The target was a bacterial DUF4242 domain-containing protein: MARVIVERAFDQPASFADIQAREDQFAWCLEQHRVKFIRSYFSKDRRRMICEYEAPDAETVREVQRTASMPFERIWTAEAFEWE

The starting binder was a nanobody, numbered here sequentially along its chain: EVQLVESGGGLVQPGGSLRLSCAASGRTSGIVNNGWFRQAPGKGRELVASITVSTDTLYYPDSVEGRFTISRDNAKRMVYLQMNSLRAEDTAVYYCAAVLRDAYGQYDFYWGQGTQVTVSS

This is the structural model for those sequences.
């Protein structure tokens, strides 16, 4: 399992509720591909979003995003560091 | 913390109809998606119907579209699957499923024990 980052950009301000409802619709797809939502950061102007997942790899997350027709700019694997 | 119990399975002739019921108990107010899955012998589990609670958006795969209908009765904590024009290929164990979203946006998935549907002459 890896930490995967999805970067999203929206041409117009987006609604978090609408994005969440889309993810709810495809929750079974997430489960079937072993993709787990961790957290999101949504810009104050609602035009940029960073989503964090745990998943087998970035390609798996990309496949799920395409299946759900979720917009993304970049998807990449990350390593999490915490300050001690 | 959600329990799901299916009922209504049985033996039916091709072309017949059957209605499956799923009773939910526990913390059901957090359910965001309800689904029905099936698993035939030697095959993987297949989604055959789902409903997204916030939007009432329905999904059916091509194999059952037009023949199966999912519905909810929130007051009774029931989810139903109406199956019409049944075919031998619909023979499977049918599972009720629910998705809860927690306060952090993470999903928890719950499954019933399954009910057998057999379509045979």
């Amino acid at each position: 399992m890896a930490r995967v980052i999805v970067e999203r950009a929206f041409d117009q301000p987006a609604s978090f509720a609408d994005i969440q409802a889309r993810e709810d619709q495809f929750a079974w797809c997430l489960e079937q591909h072993r993709v787990k939502f961790i957290r999101s950061y949504f810009s104050k102007d609602r035009r940029r979003m960073i989503c964090e997942y745990e998943a087998p790899d970035a390609e798996t997350v990309r496949e799920v995003q395409r299946t759900a027709s979720m917009p993304f700019e970049r998807i990449w694997t990350a390593e999490a560091f915490e300050w001690e | 913390e959600v329990q799901l119990v299916e009922s209504g399975g049985g033996l039916v002739q091709p072309g017949g109809s059957l209605r499956l019921s799923c009773a939910a108990s526990g913390r059901t107010s957090g359910i965001v998606n309800n689904g029905w899955f099936r698993q035939a012998p030697g095959k993987g589990r297949e989604l055959v119907a789902s409903i997204t609670v916030s939007t009432d958006t329905l999904y059916y795969p091509d194999s059952v579209e037009g023949r199966f209908t999912i519905s909810r009765d929130n007051a009774k904590r029931m989810v139903y699957l109406q199956m019409n024009s049944l075919r031998a290929e619909d023979t499977a164990v049918y599972y009720c499923a629910a998705v809860l979203r927690d306060a952090y946006g993470q999903y928890d998935f719950y499954w019933g024990q399954g009910t057998q549907v057999t379509v045979s002459s």

The site lay mainly on the target's helices, where the acidic E23, D24 and E31 mingled with polar Q20 and Q25 and nonpolar A27, W28 and L30. Strand residues K36 to R39 ran nearby. The nanobody approached with all three CDR loops and part of its framework.

Every structure and every verdict on binding that follows was computed, and none was measured. Each candidate was built on the best design so far, which we'll call the baseline.

## Candidate 1

The N33I+Q106I+F109K variant was predicted to lose a great deal of affinity. In CDR1, N33 had hydrogen-bonded to target W28 and the D24 backbone, which an isoleucine side chain cannot do. In CDR3, F109 had rested against target A27, W28 and E31, while Q106 only skimmed the strand. No reliable pose emerged, so the blame could not be divided.

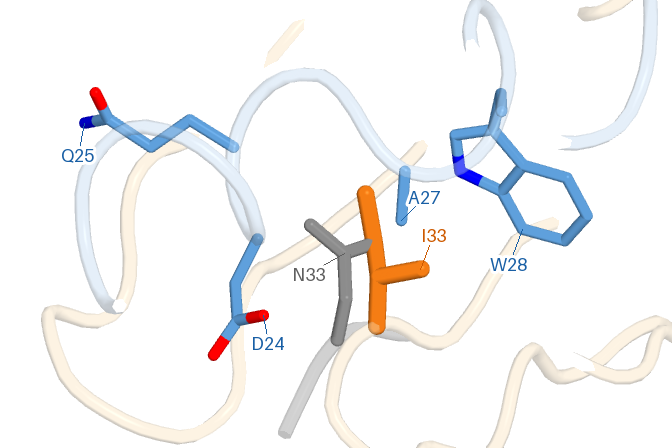
N33I beside target D24, Q25, A27 and W28, with the old side chain gray, the new one orange and the target's residues blue. Here and below, any dashes link polar atoms that lie close in one sampled model; a bond that most other predictions lack is treated as absent in the text.

## Candidate 2

Owing to N34A+G35K+Y107N, the modelled complex weakened sharply, with no trustworthy placement. Y107 in CDR3 had stretched across target E23, D24, A27 and L30, more surface than asparagine could cover. Lysine at CDR1 position 35 may also have crowded a spot near target W28.

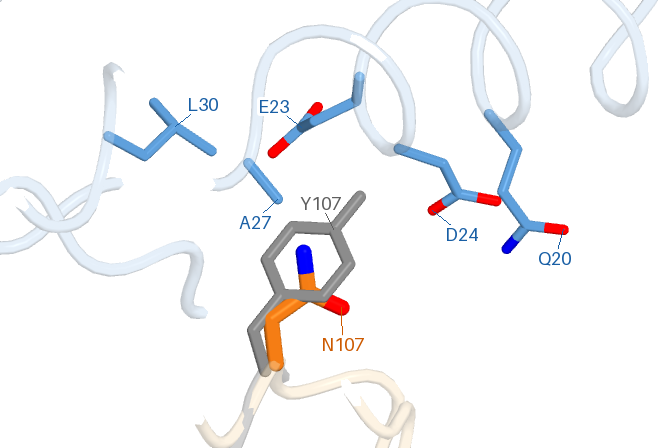
Y107N, laid onto the baseline's pose, with target Q20, E23, D24, A27 and L30.

## Candidate 3

Versus the baseline, V32D+Y104F was predicted to be much the weaker binder, and its pose was uncertain. V32 in CDR1 had leaned on target D24, so aspartate plausibly set one negative charge against another. Y104 in CDR3 had hardly reached the strand.

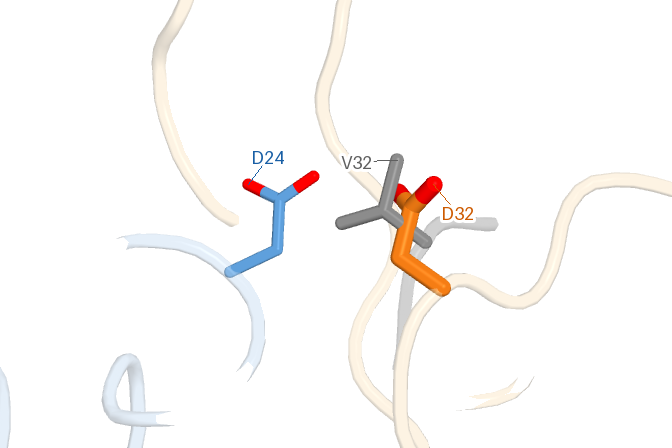
V32D next to target D24.

## Candidate 4

Predicted binding after T52N+Y107H was reduced. In CDR2, N52 traded threonine's packing against target D24 and Q25 for hydrogen bonds to Q25 and the A21 backbone. H107 still bonded to target D24 but lost L30 and tyrosine's backbone bonds. The new polar contacts apparently did not repay these losses.

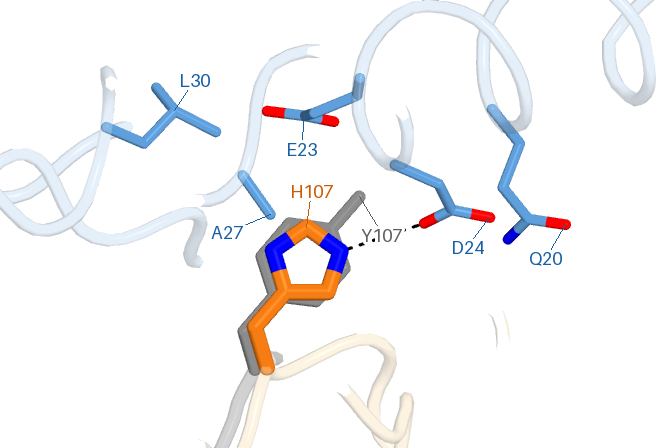
Y107H among target Q20, E23, D24, A27 and L30.

## Candidate 5

Had the binder taken on N33W+S54M+T55L, the expected result would have been a loss of binding. W33 lay against target Q25 and W28 but gave up asparagine's bonds to D24 and W28. Binder A97 and V99 also slipped off target W28, suggesting that the large ring disturbed the fit. The CDR2 changes found no firm contact.

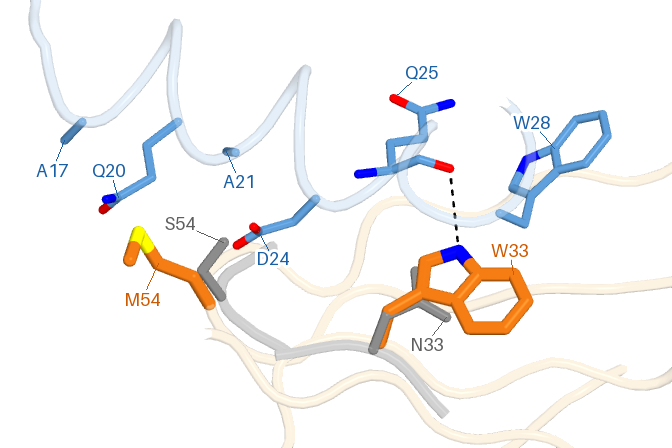
N33W and S54M with target A17, Q20, A21, D24, Q25 and W28.

## Candidate 6

The R101L+F109L variant lost much of its predicted affinity and could not be placed with confidence. In CDR3, R101 had formed a salt bridge with target D24 and a hydrogen bond with Q20. Leucine offered neither, and at 109 it removed the flat ring beside target W28.

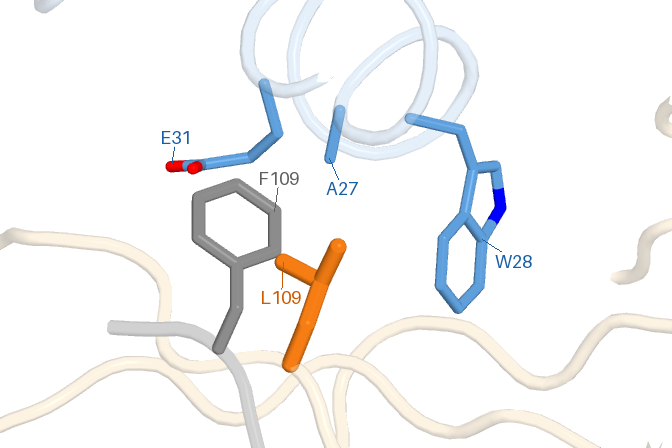
F109L against target A27, W28 and E31.

## Candidate 7

With V99T+Y107E, the computed complex became far weaker and had no dependable pose. Glutamate at 107 would have faced target E23 and D24, a likely repulsion. Threonine added a hydroxyl where V99, in CDR3, had met the nonpolar target A27 and W28.

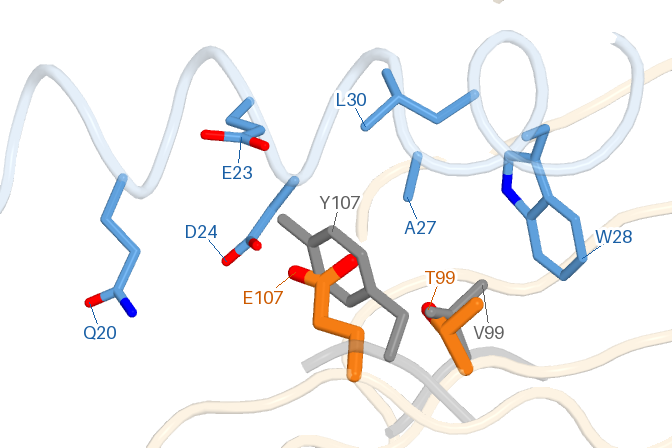
Y107E and V99T with target Q20, E23, D24, A27, W28 and L30.

## Candidate 8

Against the baseline, A97M+F109R was modelled as a far weaker binder. R109 made a salt bridge with target E31 but abandoned A27 and W28. M97, at the base of CDR3, scarcely reached that tryptophan, and binder N33 and V99 lost it too. A charge pair seemed poor compensation for uncovering target W28.

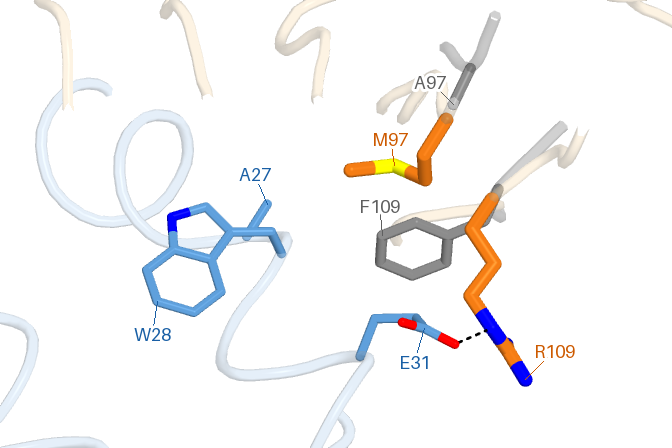
F109R and A97M near target A27, W28 and E31.

## Candidate 9

Predicted binding after S50Y+R101L was about unchanged, so the baseline stayed. L101 still touched target Q20 but lost the D24 salt bridge. In CDR2, Y50 reached much further than serine, settling against target Q25 and W28 and bonding to the Q25 backbone. Either this offset a loss at 101, or candidate 6 had suffered mainly from F109L.

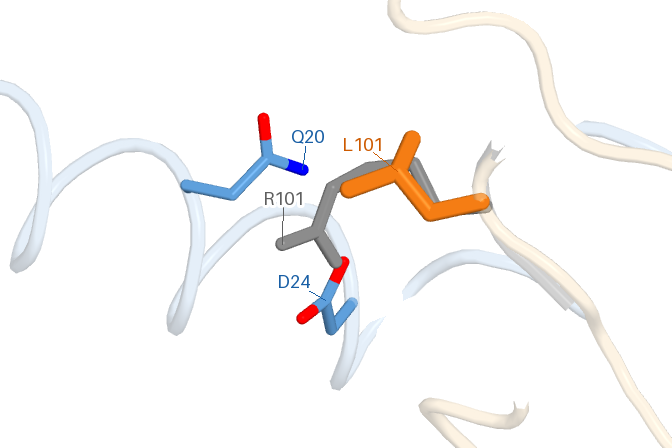
R101L beside target Q20 and D24.

## Candidate 10

Adopting S50T+G105P+Y107F would have brought a large predicted loss of binding. F107 covered the same target residues as tyrosine without its hydrogen bonds, and binder R101 lost its bond to target Q20. T50 stayed peripheral. P105 reached target F37 and I38, though proline may have constrained CDR3 where glycine had let it bend.

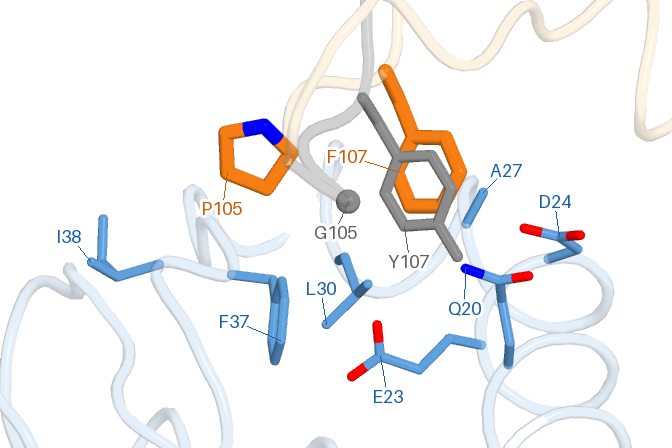
Y107F and G105P with target Q20, E23, D24, A27, L30, F37 and I38.

## Candidate 11

The N33I+R101T+Q106L variant was predicted to shed much of its affinity, and no convincing pose was found. It removed the side chains through which binder N33 and R101 had bonded to target D24. N33I had now featured in two steep declines, though never alone.

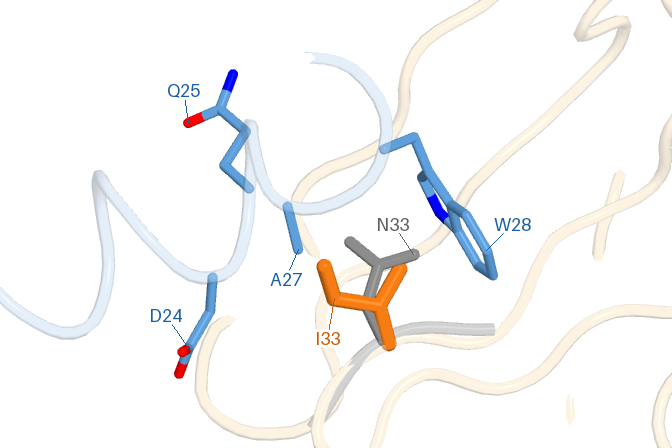
N33I, laid onto the baseline's pose, with target D24, Q25, A27 and W28.

## Candidate 12

Owing to T57I+F109Y, the modelled complex strengthened, and this became the baseline. Y109 kept the ring against target A27, W28 and E31 and added a hydrogen bond to the A27 backbone. In CDR2, I57 rested on target Q25, which threonine had only brushed. Both changes extended the interface, and either could have driven the gain.

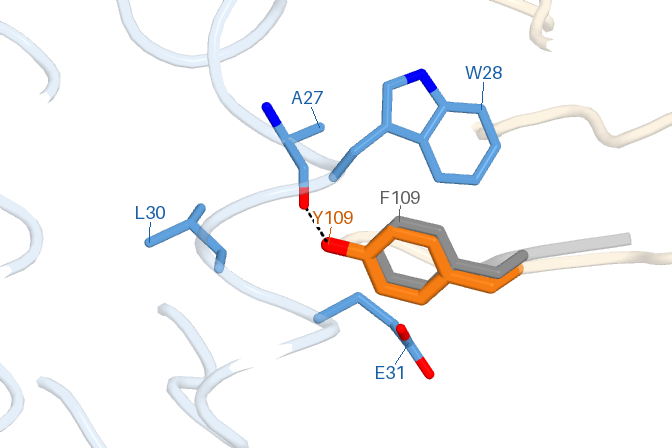
F109Y with target A27, W28, L30 and E31.

## Candidate 13

Compared with the new baseline, V32A+R101S was predicted to be the weaker binder. A32 still touched target D24, but S101 lost the salt bridge and hardly reached Q20. Serine's short reach was the likelier cause, although binder Y107 picked up a bond to target Q20.

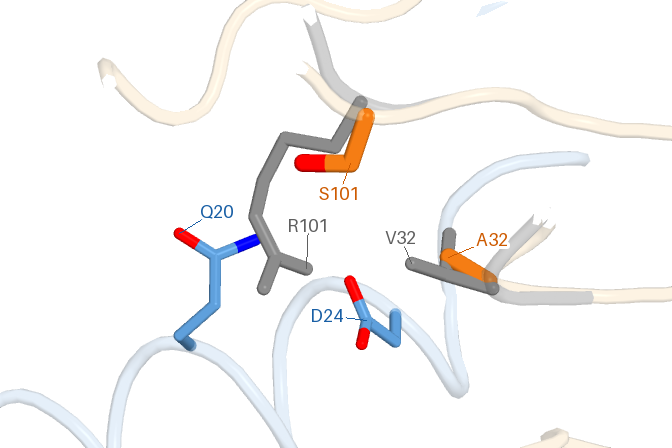
R101S and V32A near target Q20 and D24.

## Candidate 14

Computed binding after A98V+R101Y was reduced. Y101 hydrogen-bonded to target Q20 and D24, but a neutral ring could not form arginine's salt bridge, which may have mattered on this acidic patch. V98 in CDR3, like the alanine before it, only grazed target W28.

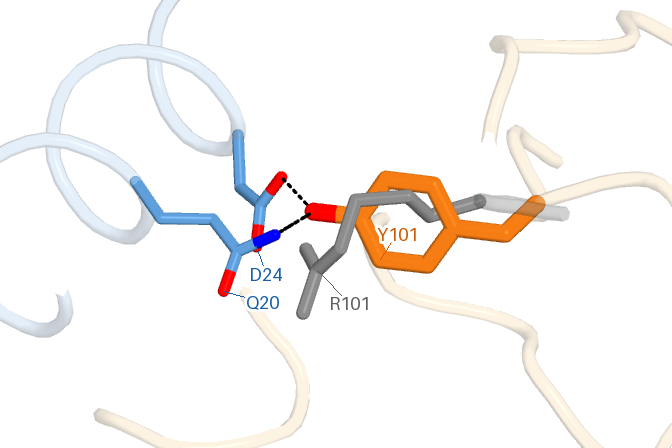
R101Y facing target Q20 and D24.

## Candidate 15

Were the binder to take on G30S+Q106R+Y107L, the prediction was improved binding, and all three changes were carried forward. R106 lay along target F37 and I38 and bonded to the I38 backbone, despite the like charge of target R39 nearby. L107 kept target E23 and A27 while surrendering tyrosine's hydrogen bonds, which were evidently dispensable here. Binder R101 gained a salt bridge with target E23, and S30 in CDR1 made no lasting contact.

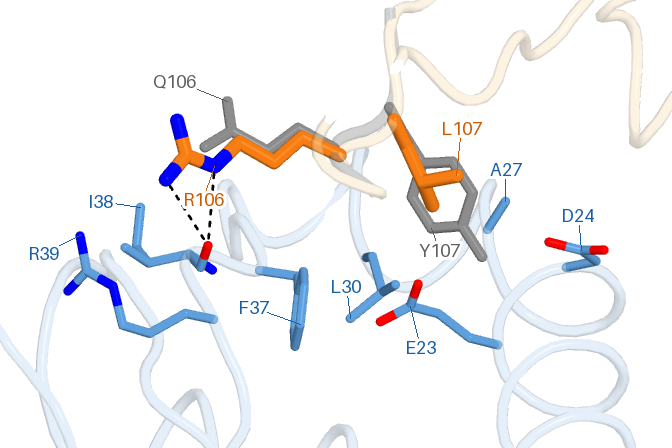
Y107L and Q106R with target E23, D24, A27, L30, F37, I38 and R39.

## Candidate 16

The V99A+G105H variant gained predicted affinity and became the baseline. Where glycine had offered no side chain, H105 nestled against target F16 and F37 and hydrogen-bonded to Q20. A99 released target A27 but kept W28. The L107 backbone and D108 of the binder also engaged target K36, suggesting that CDR3 had settled closer to the strand.

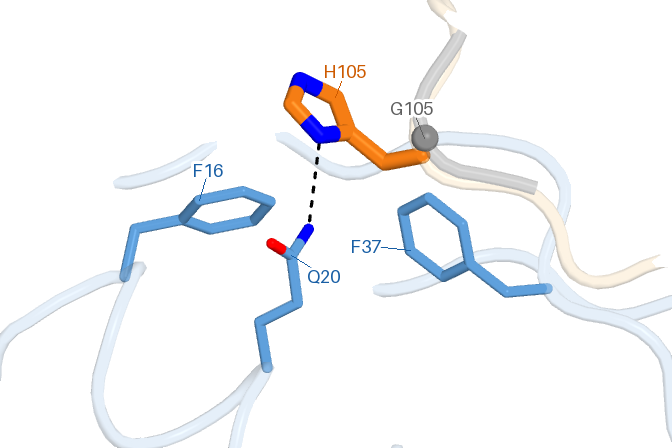
G105H among target F16, Q20 and F37.

## Candidate 17

With S50R+L107F, the computed complex weakened. R50 reached target Q25 and W28, and F107 covered more helix than leucine had. However, the backbone bond from 107 and the salt bridge from binder D108, both to target K36, disappeared. The extra helix contact may have come at the strand's expense.

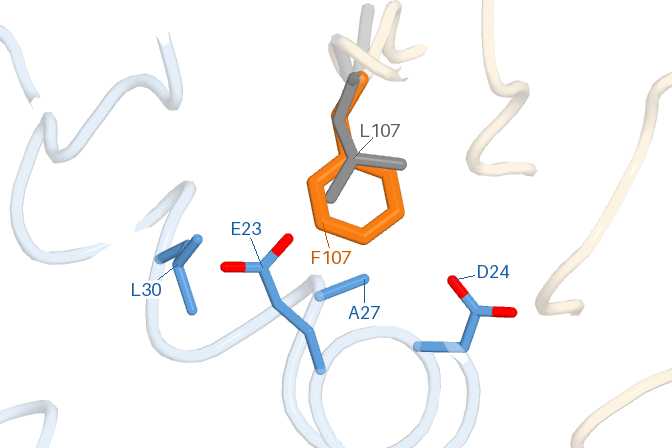
L107F against target E23, D24, A27 and L30.

## Candidate 18

Versus the baseline, L107R+Y109K was expected to bind far more weakly. Positive charges might seem suited to this acidic helix, yet R107 found no stable partner, and K109 lay against target A27, W28 and E31 without tyrosine's backbone bond. The salt bridges from binder R45 to target E31 and from binder R101 to target E23 were also lost.

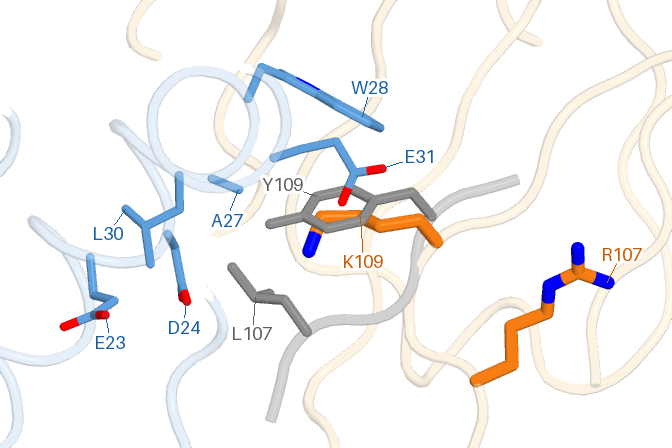
Y109K and L107R with target E23, D24, A27, W28, L30 and E31.

## Candidate 19

Predicted binding after S50R+Y109N was greatly reduced. R50 made the same contacts as in candidate 17. N109 hydrogen-bonded to target W28 but lost A27, and binder N33 lost its own bond to that tryptophan. Since S50R had earlier accompanied a milder decline, removing the ring at 109 probably deepened this one.

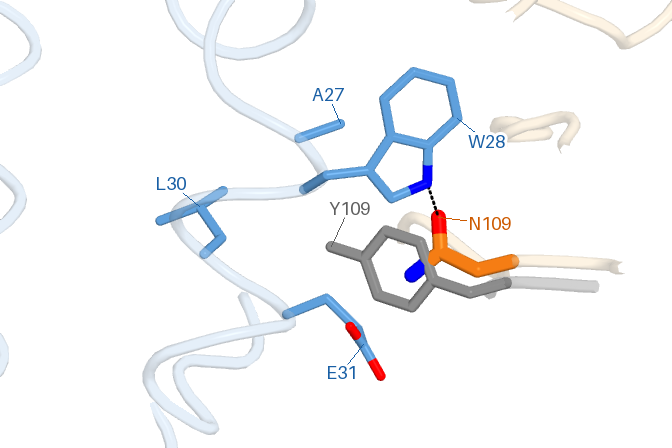
Y109N near target A27, W28, L30 and E31.

## The best design and its lessons

The best design overall was candidate 16, which carried G30S+T57I+V99A+G105H+Q106R+Y107L+F109Y. It had a confidently modelled interface and was predicted to bind far better than the start.

Its sequence was: EVQLVESGGGLVQPGGSLRLSCAASGRTSSIVNNGWFRQAPGKGRELVASITVSTDILYYPDSVEGRFTISRDNAKRMVYLQMNSLRAEDTAVYYCAAALRDAYHRLDYYWGQGTQVTVSS

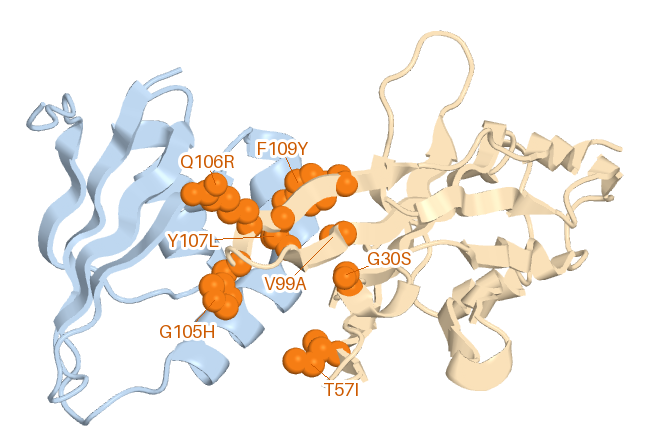
The whole final complex, with the target pale blue, the binder pale orange and the side chains that differ from the start as orange spheres.

So what did this target want? The predictions favored enclosing target W28, using the binder's framework F37, L47 and W111, alanines at 97 and 99, and a hydrogen-bonding asparagine at 33. They favored an aromatic ring at binder position 109, with tyrosine also bonding to the helix backbone, and isoleucine at 57 against target Q25.

Along the acidic helix, they favored well-placed positive charges, with binder R101 meeting target E23 and D24, and binder R45 meeting target E31. Toward the strand, they favored a ring that can hydrogen-bond at 105, a long arginine at 106 and a compact, nonpolar leucine at 107, with binder D108 paired to target K36.

The predictions argued against acids at binder positions 32 and 107, bulk at 33 or 97, and loss of the ring at 109. Adding positive charge at 107 or 109 fared poorly too. Because changes always came in groups, these preferences remained inferences about individual positions.